# Redesigning a minibinder against a bacterial dehydratase

The target was 3-hydroxyacyl-[acyl-carrier-protein] dehydratase from Bacillota: MLDITEIKKVLPHRFPFLLIDRVLEIEEGKKVVAIKNITVNEVFSQEYYGGLYPMQGVLQVEAMAQTAAFLILNAEENKGQLAYFSNIEHVRFRTPALAGDQLRIEVELIRLRARAGKFKGCCYIGEQKTCEATFSCMLAPDQAASFL

The starting binder had 85 residues: DKIKELKKKLEELEKRIRERIKDKKNYDEVIEDLKELLLTFDKLRIATGGEEIEIDDSDKGPFSVLREVQIANFIAKGLLKPENQ

Co-folded model of the target and the binder:
């Protein structure tokens, strides 16, 4: 289990873009489970439809990508490097994720290539899916935009 | 109609964000525009009745914009170098 201090050693993201609060488990080369606590006091929080504060769908998928990075970046030599979306497929949104909920983010490795991986991600509140996606991420060698 | 308005709003926000991220003095405005973009995308998704969204990793759309804002932020913080360094 990794707390936020350990997460920050692996991911370069910081406020307001660091979306995961804790990594609950890493099954090396297979699976990562992380959580995000959704609150009304986040930069991206906006009231919607009469008092609800949903976590935006795009951010749920971004949280999956940040979680997937732990299947790529957890090695000491890779810590702090940036992983980018290179492809996003089959995104589905189901039950809303609202302030007061704890989002559980589960990411499984489908296929690993040289410095890229294909993943399947799902977000849950309890047993209900809020979002699922298939996506690919690539490690940047310490360069940014041209690689994407 | 409402869907057409939401699509137009997304396009306008995307263009504005991409222009504004070029100057880090605009960071607060970029964040406010990004908040509106993310909400507008969800409104469009709900208005079209779609549970499943076909998403392209092209240079368009909210995922692309979010990525560009994050990259600009990383460059400003010295975590990445600009391509033409």
């Amino acid at each position: 289990m990794l707390d936020i201090t350990e997460i920050k050693k692996v991911l370069p993201h910081r406020f307001p873009f660091l979306l995961i609060d804790r990594v609950l488990e890493i099954e090396e080369g297979k699976k990562v489970v992380a959580i995000k606590n959704i609150t009304v006091n986040e930069v991206f929080s906006q009231e919607y439809y009469g008092g609800l504060y949903p976590m935006q769908g795009v951010l749920q998928v971004e949280a999956m990508a940040q979680t997937a990075a732990f299947l790529i970046l957890n090695a000491e030599e890779n810590k702090g490097q940036l992983a980018y979306f290179s492809n996003i497929e089959h995104v589905r949104f189901r039950t809303p994720a609202l302030a007061g909920d704890q989002l559980r983010i589960e990411v499984e490795l489908i296929r690993l290539r040289a410095r890229a991986g294909k993943f399947k991600g799902c977000c849950y509140i309890g047993e209900q899916k809020t979002c699922e996606a298939t996506f690919s991420c690539m490690l940047a060698p310490d360069q940014a935009a041209s690689f994407l | 109609d409402k869907i057409k308005e939401l699509k137009k709003k997304l396009e306008e926000l995307e263009k504005r964000i991409r222009e504004r991220i070029k100057d880090k003095k605009n960071y607060d405005e970029v964040i406010e525009d990004l908040k509106e973009l993310l909400l507008t995308f969800d409104k469009l998704r709900i208005a079209t009745g779609g549970e499943e969204i076909e998403i392209d990793d092209s240079d368009k759309g909210p995922f692309s914009v979010l990525r560009e804002v994050q990259i600009a932020n990383f460059i400003a913080k010295g975590l990445l170098k600009p391509e033409n360094q």

The binder's second and third helices met a largely hydrophobic site around the target's Phe17, Phe44 and Val58. The loop between them ran along the target strand bearing Val91 and Phe93. Every structure and outcome here was computed, and none was measured.

Each trial altered the template, the best design so far. Changed residues are the binder's, and the partners they contact are the target's.

## Trial 1: Ile31Leu, Asp57Ser, Arg67Phe, Gln70Val

Ile31 in helix 2 grazed Phe17 and Val43, and loop residue Asp57 lay against Ser86 and Asn87. In helix 3, Arg67 brushed Phe85, while Gln70 touched Phe17 and hydrogen-bonded to Glu62.

The changes were predicted to make a far poorer binder than the template. The binder moved, with Leu31 reaching Phe44, Ser57 bonding to Ile88 through the backbone, and Phe67 meeting Val58, Val61 and Ile88. Valine cannot replace glutamine's hydrogen bond, which may have contributed.

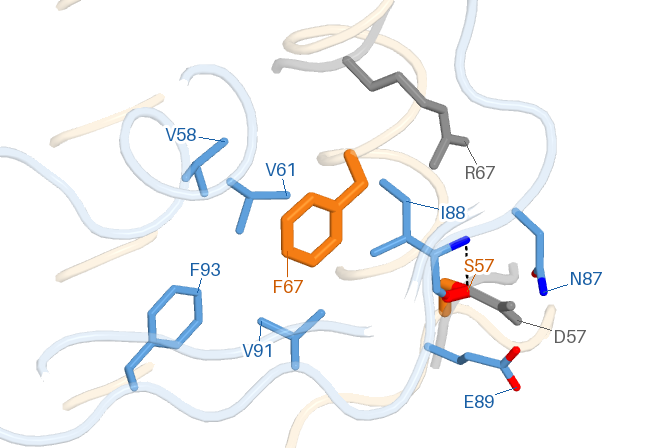
Asp57Ser and Arg67Phe near target Val58, Val61 and Ile88, with the old binder overlaid on the new pose (old side chains gray, new orange, target blue). Each close-up shows one of several predicted models, with close polar atoms joined by dashes; the text follows the consensus of the predictions, so the two can differ.

## Trial 2: Glu52Asp, Ile55Ala, Lys77Phe, Leu80Phe

In the loop, Glu52 rested on Arg92 and Ile55 on Val91. Lys77 and Leu80 only skimmed Phe15 and Ala144, respectively.

The variant was expected to grip far less firmly. Asp52 formed a salt bridge with Arg92, but the binder shifted and Ala55 made only faint contact. Neither phenylalanine found a steady partner, so their hydrophobic surface probably earned nothing.

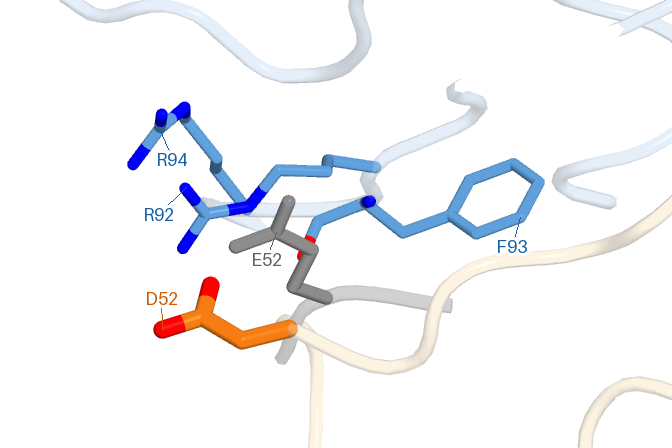
Glu52Asp near target Arg92 and Phe93, with the old binder overlaid on the new pose.

## Trial 3: Glu51Ser, Ile55Ala, Asp57Ala

All three changes lay in the loop, where Glu51 shared a backbone hydrogen bond with Phe93, Ile55 touched Val91, and Asp57 met Ser86 and Asn87.

Predicted binding was essentially untouched, and the template stayed. Ser51 made backbone bonds with Phe93 and Arg94, Ala55 with Val91, and Ala57 with Ile88. Pairing along a strand needs only main-chain atoms, which may explain why small side chains sufficed.

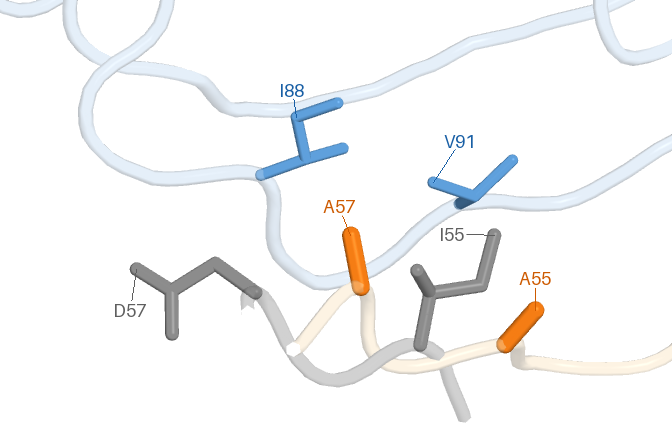
Asp57Ala and Ile55Ala beside target Ile88 and Val91, with the old binder overlaid on the new pose.

## Trial 4: Leu34Met, Glu36Leu, Asp42Asn, Lys43Leu

Along helix 2, Leu34 touched Phe17 and Phe44, Glu36 grazed Gln46, and Lys43 leaned on Tyr48. Asp42 met Gln56 and hydrogen-bonded to the Gly57 backbone.

According to the model, binding decreased sharply. The variant could not be placed reliably, so no contacts explain the loss. Removing a charge that suited the backbone amide of Gly57 is one possible cause.

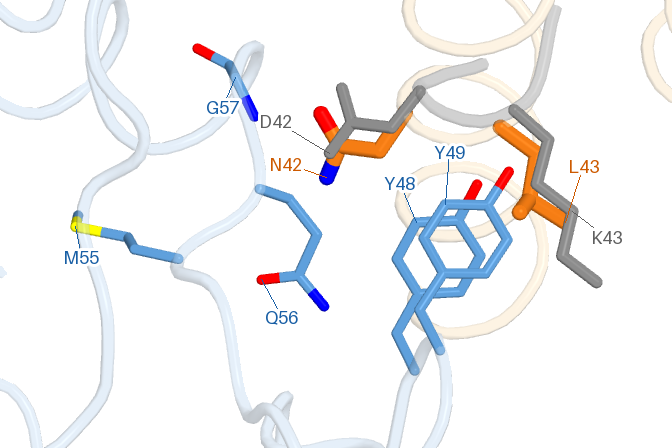
Asp42Asn and Lys43Leu near target Tyr48, Gln56 and Gly57, with the variant overlaid on the earlier pose.

## Trial 5: Ile31Met, Arg45Lys, Leu66Tyr

Ile31 skimmed Phe17 and Val43, Arg45 in helix 2 lay on Phe93, and Leu66 in helix 3 met Phe17 and Glu62.

The result was a poorer predicted binder. Met31 reached Phe44, Lys45 kept Phe93, and Tyr66 added Phe44, Val58 and Leu59. However, the binder's Glu51 lost its backbone bond to Phe93. The bulky ring may have disturbed the fit despite touching more.

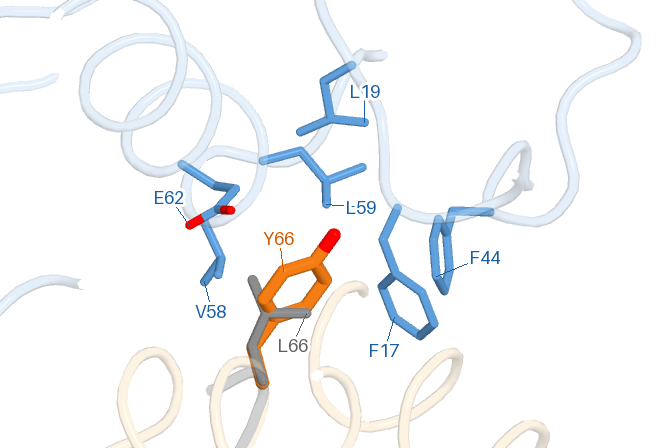
Leu66Tyr among target Phe17, Phe44, Val58, Leu59 and Glu62.

## Trial 6: Lys35Gln, Leu39Phe, Phe63Asn

In helix 2, Lys35 hydrogen-bonded to the Val43 backbone and touched Phe44 and Gln46, while Leu39 met Gln46 and Tyr48. Phe63 in helix 3 covered Val58, Val61 and Ile88.

The modelled grip was far weaker, and no dependable arrangement emerged. Small, polar asparagine would cover those three aliphatic residues poorly, though its effect was not isolated.

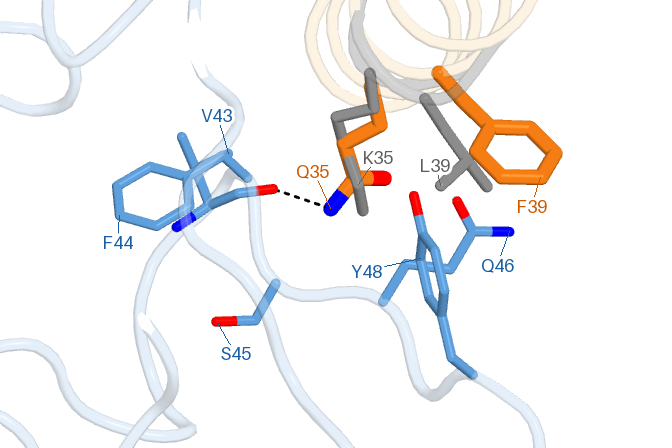
Lys35Gln and Leu39Phe near target Val43, Phe44, Gln46 and Tyr48.

## Trial 7: Asp57Thr, Arg67Trp, Asn73Trp, Leu80Thr

Asp57 lay against Ser86 and Asn87, and Asn73 in helix 3 against Phe17. Arg67 brushed Phe85, and Leu80 brushed Ala144.

These changes were predicted to compromise binding. Trp67 reached Ala83, Tyr84 and Phe147, and Trp73 kept Phe17, but the threonines touched little. The loop lost contacts with Val91 and Phe93, which perhaps outweighed the aromatic gains.

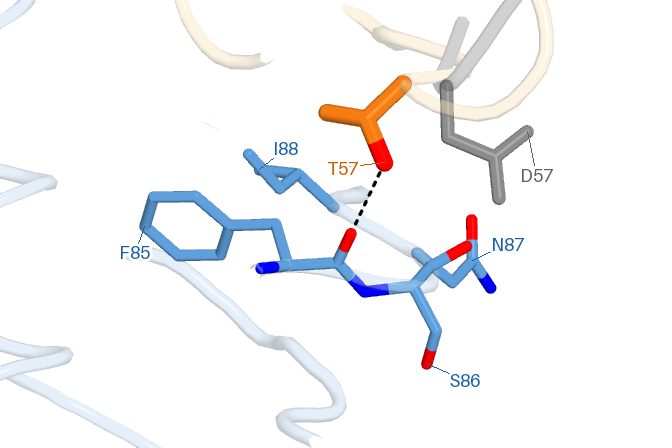
Asp57Thr near target Ser86, Asn87 and Ile88.

## Trial 8: Lys35Asn, Gln70Lys, Leu79Ile

Lys35 hydrogen-bonded to the Val43 backbone and Gln70 to Glu62. Leu79, beyond helix 3, grazed Pro12.

In the model, binding was about the same, and the template stayed. Asn35 bonded to the Val43 and Phe44 backbones and to Gln56, Lys70 formed a salt bridge with Glu62, and Ile79 met Pro12 and Arg14. Both polar replacements kept their partners, suggesting an even exchange.

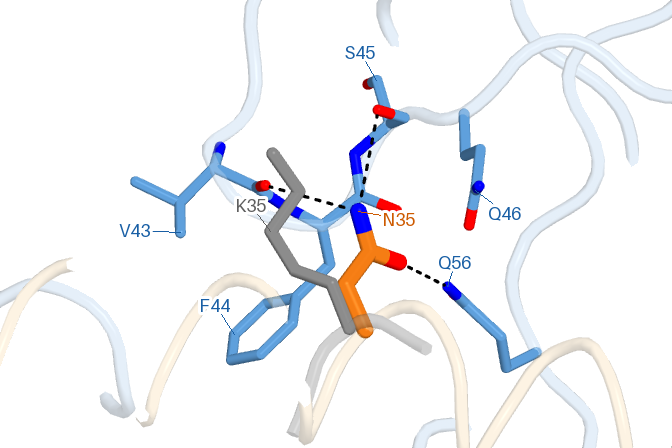
Lys35Asn beside target Val43, Phe44 and Gln56.

## Trial 9: Leu34Phe, Glu36Ile, Arg45Glu

Leu34 rested on Phe17 and Phe44, Glu36 skimmed Gln46, and Arg45 lay on Phe93.

The variant was predicted to be a poorer binder. All three replacements kept their partners, but the loop lost its backbone bond to Phe93, and the binder's Glu54 approached the target's Glu89. Repulsion between these acids may have contributed.

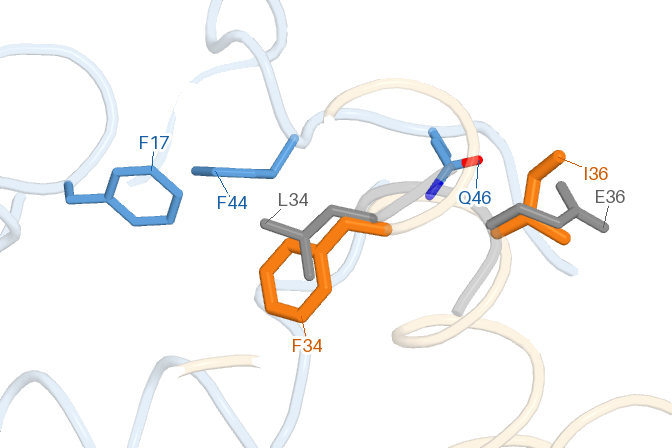
Leu34Phe and Glu36Ile near target Phe17, Phe44 and Gln46.

## Trial 10: Glu51Phe, Ile55Phe, Phe63Arg, Leu66Phe

Glu51 paired with the Phe93 backbone, and Ile55 touched Val91. Phe63 covered Val58, Val61 and Ile88, while Leu66 met Phe17 and Glu62.

The computed grip was far less firm. The binder was displaced, leaving Phe51 and Phe55 only skimming the strand, Phe66 on Ile88, and Arg63 without a steady partner. As in trial 6, a polar residue probably ill suited the hydrophobic patch at Val58.

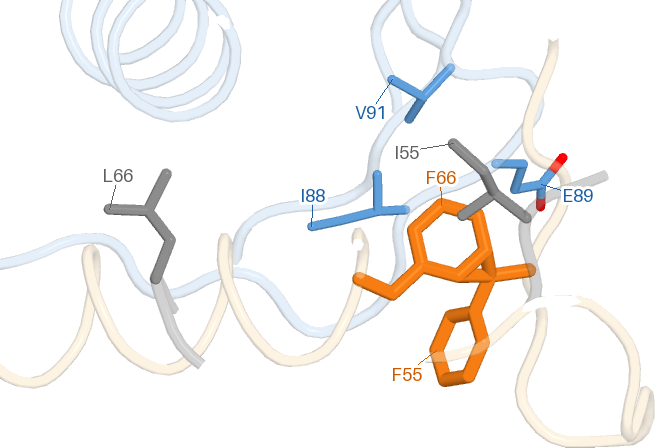
Leu66Phe and Ile55Phe near target Ile88, Glu89 and Val91, with the old binder overlaid on the new pose.

## Trial 11: Asp42Glu, Lys43Met, Arg45Gln, Glu51Val

Asp42 engaged Gln56 and the Gly57 backbone, Lys43 touched Tyr48, and both Arg45 and Glu51 contacted Phe93.

Binding would probably be impaired by these changes. The three helix positions kept their partners, but Val51 made no lasting contact. Its lost backbone bond is a possible cause.

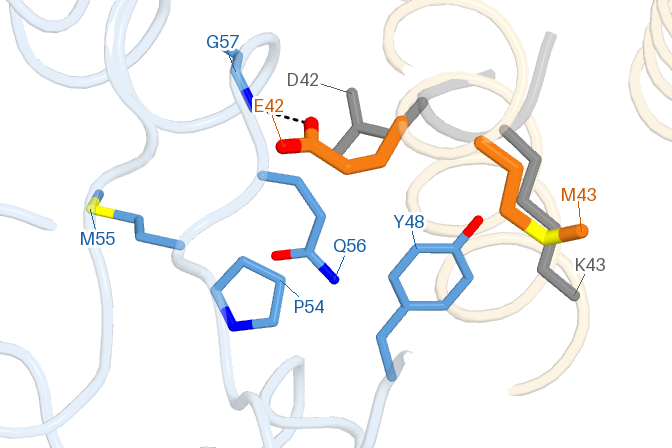
Asp42Glu and Lys43Met beside target Tyr48, Gln56 and Gly57.

## Trial 12: Arg45Ser, Asp57Ser, Arg67Phe, Phe74Leu

Arg45 lay on Phe93, Asp57 met Ser86 and Asn87, and Arg67 brushed Phe85. Phe74 in helix 3 touched Pro12, His13 and Leu82.

According to the model, binding increased, and this variant became the template. Both serines made only light contact. Phe67 settled against Leu82, Tyr84 and Phe147, Leu74 met Arg14 and Leu82, and the binder's Asn73 gained a hydrogen bond to the Phe15 backbone. Covering this aromatic patch plausibly helped, but Ser57 and Phe67 also appeared in trial 1, so the accompanying changes mattered.

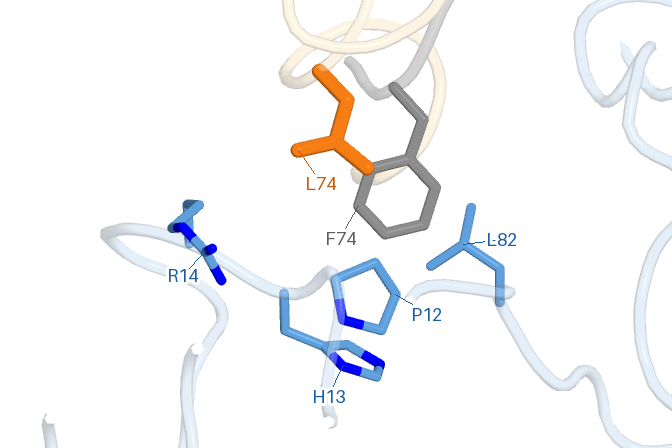
Phe74Leu near target Pro12, His13, Arg14 and Leu82.

## Trial 13: Tyr27Trp, Leu66Ile, Glu68Lys

Tyr27 in helix 2 grazed Pro16 and Phe17. In helix 3, Leu66 met Phe17 and Glu62, and Glu68 touched Leu148.

The changes gave a better predicted binder and were carried into the template. Trp27 rested on Phe17, and Lys68 hydrogen-bonded to the Phe147 backbone, while Ile66 only brushed Val58 and Glu62. The larger ring may have reached further, and lysine can donate a hydrogen bond where glutamate cannot. Neither effect was isolated.

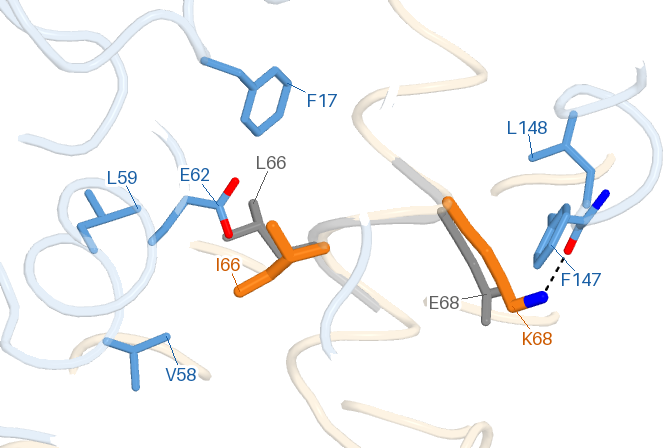
Leu66Ile and Glu68Lys near target Phe17, Val58, Glu62, Phe147 and Leu148.

## Trial 14: Leu39Asn, Phe41Ala, Gly50Gln

In helix 2, Leu39 touched Tyr48 and Phe41 touched Val58. The backbone of loop residue Gly50 hydrogen-bonded to Arg92.

The variant was expected to grip far less firmly, and its position could not be established. Losing two hydrophobic side chains, or glycine's flexibility, could have been responsible.

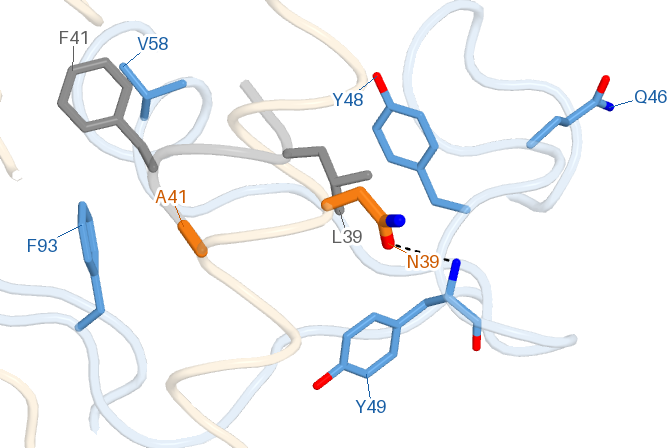
Leu39Asn and Phe41Ala near target Tyr48, Val58 and Phe93.

## Trial 15: Lys68Leu, Val69Met, Leu80Trp

Lys68 bonded to the Phe147 backbone, neighboring Val69 rested on Phe17, and Leu80 skimmed Ala144 and Ala145.

Predicted binding was severely compromised. The binder moved, Met69 met Val58, Glu62 and Phe85, and neither Leu68 nor Trp80 held a partner. The binder's Trp27 and Leu34 also left Phe17, suggesting that the cluster around that ring had come apart.

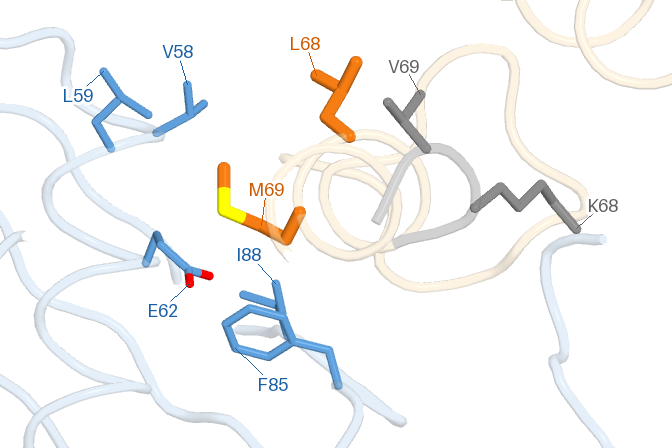
Val69Met and Lys68Leu near target Val58, Glu62 and Phe85, with the old binder overlaid on the new pose.

## Trial 16: Leu38Ser, Asn73Ile, Leu80Trp

Leu38 in helix 2 sat among Phe44, Gln56, Val58 and Leu59. Asn73 touched Phe17 and bonded to the Phe15 backbone, while Leu80 skimmed Ala144 and Ala145.

The model showed a large decrease in binding. Ser38 kept only Gln56 and Ile73 only Phe17, although Trp80 reached Leu82 and Ala144. Vacating a hydrophobic pocket and losing a hydrogen bond probably outweighed that gain.

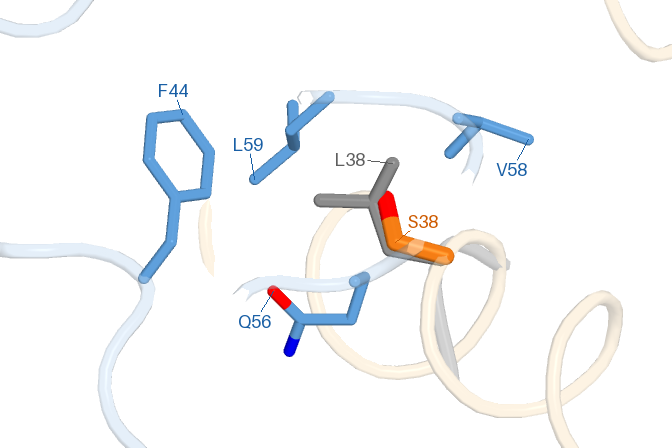
Leu38Ser among target Phe44, Gln56, Val58 and Leu59.

## Trial 17: Ser45Lys, Ile53Thr, Phe67Thr

Ser45 touched Phe93. Loop residue Ile53 lay on Val91 and Phe93 and paired with the Val91 backbone. Phe67 covered Leu82, Tyr84 and Phe147.

The changes left a far poorer predicted binder, in an altered position. Lys45 kept Phe93, Thr53 paired with His90 instead, and Thr67 lost steady contact. Threonine was probably too small and polar for either hydrophobic surface.

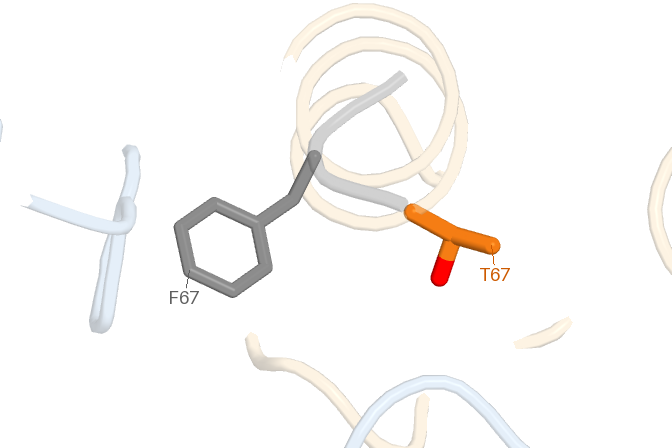
Phe67Thr, with the old binder overlaid on the new pose and no target residue near enough to draw.

## Trial 18: Leu34Ile, Ser57Ala, Phe67Asn, Lys68Phe

Leu34 touched Phe17 and Phe44, and Ser57 touched Asn87. Phe67 covered Leu82, Tyr84 and Phe147, while Lys68 bonded to the Phe147 backbone.

The expected grip was far weaker, and the model found no credible placement. Removing both the ring and the hydrogen-bond donor beside Phe147 may have contributed.

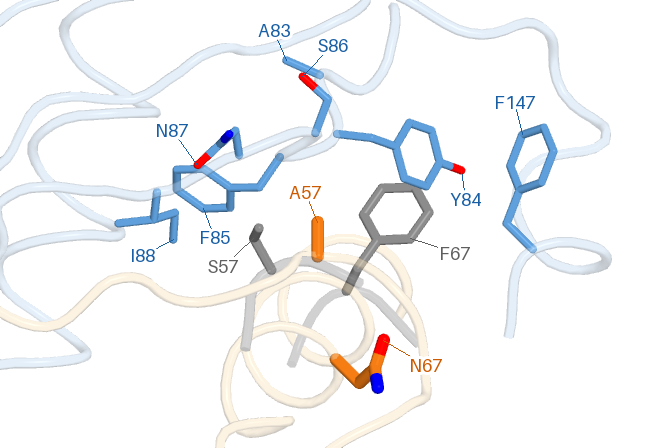
Ser57Ala and Phe67Asn near target Tyr84, Asn87 and Phe147.

## The final design

The best design came from trial 13 and carried Tyr27Trp, Arg45Ser, Asp57Ser, Leu66Ile, Arg67Phe, Glu68Lys and Phe74Leu. It was predicted to bind far better than the starting design, with a confidently modelled interface.

Its sequence was: DKIKELKKKLEELEKRIRERIKDKKNWDEVIEDLKELLLTFDKLSIATGGEEIEIDSSDKGPFSVIFKVQIANLIAKGLLKPENQ

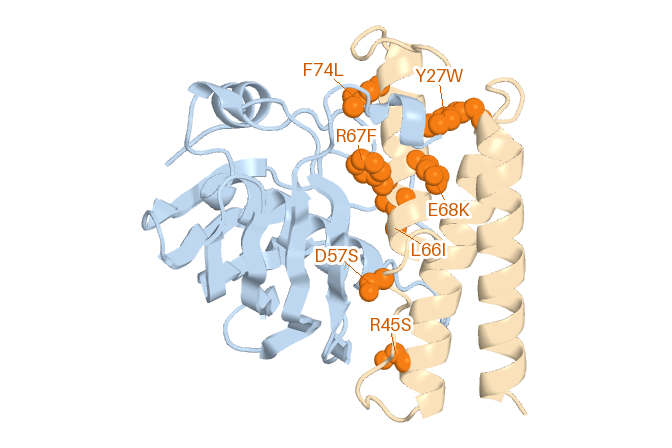
The final complex, with the target pale blue, the binder pale orange and the changed side chains as orange spheres.

## What the target wants

Because changes came in groups, preferences at single positions remain inferences. The predictions favor hydrophobic cover of three target surfaces. The binder's Trp27, Leu34 and Val69 surrounded Phe17. Its Leu38, Phe41 and Phe63 covered the patch around Val58, and its Phe67 met Leu82, Tyr84 and Phe147.

They also favor polar side chains facing specific target partners: Asp42 at the Gly57 backbone, Lys68 at the Phe147 backbone, Asn73 at the Phe15 backbone, and glutamine or lysine at binder position 70 opposite Glu62. The loop appears to need backbone pairing and a hydrophobic Ile53 against the target's Val91 and Phe93, while tolerating small residues at binder positions 51, 55 and 57.

The predictions disfavor polar replacements at binder positions 38, 53 and 63, small polar residues at 67, and aromatic bulk at 66 or 80. Extra contacts did not reliably improve predicted binding when existing ones were disturbed.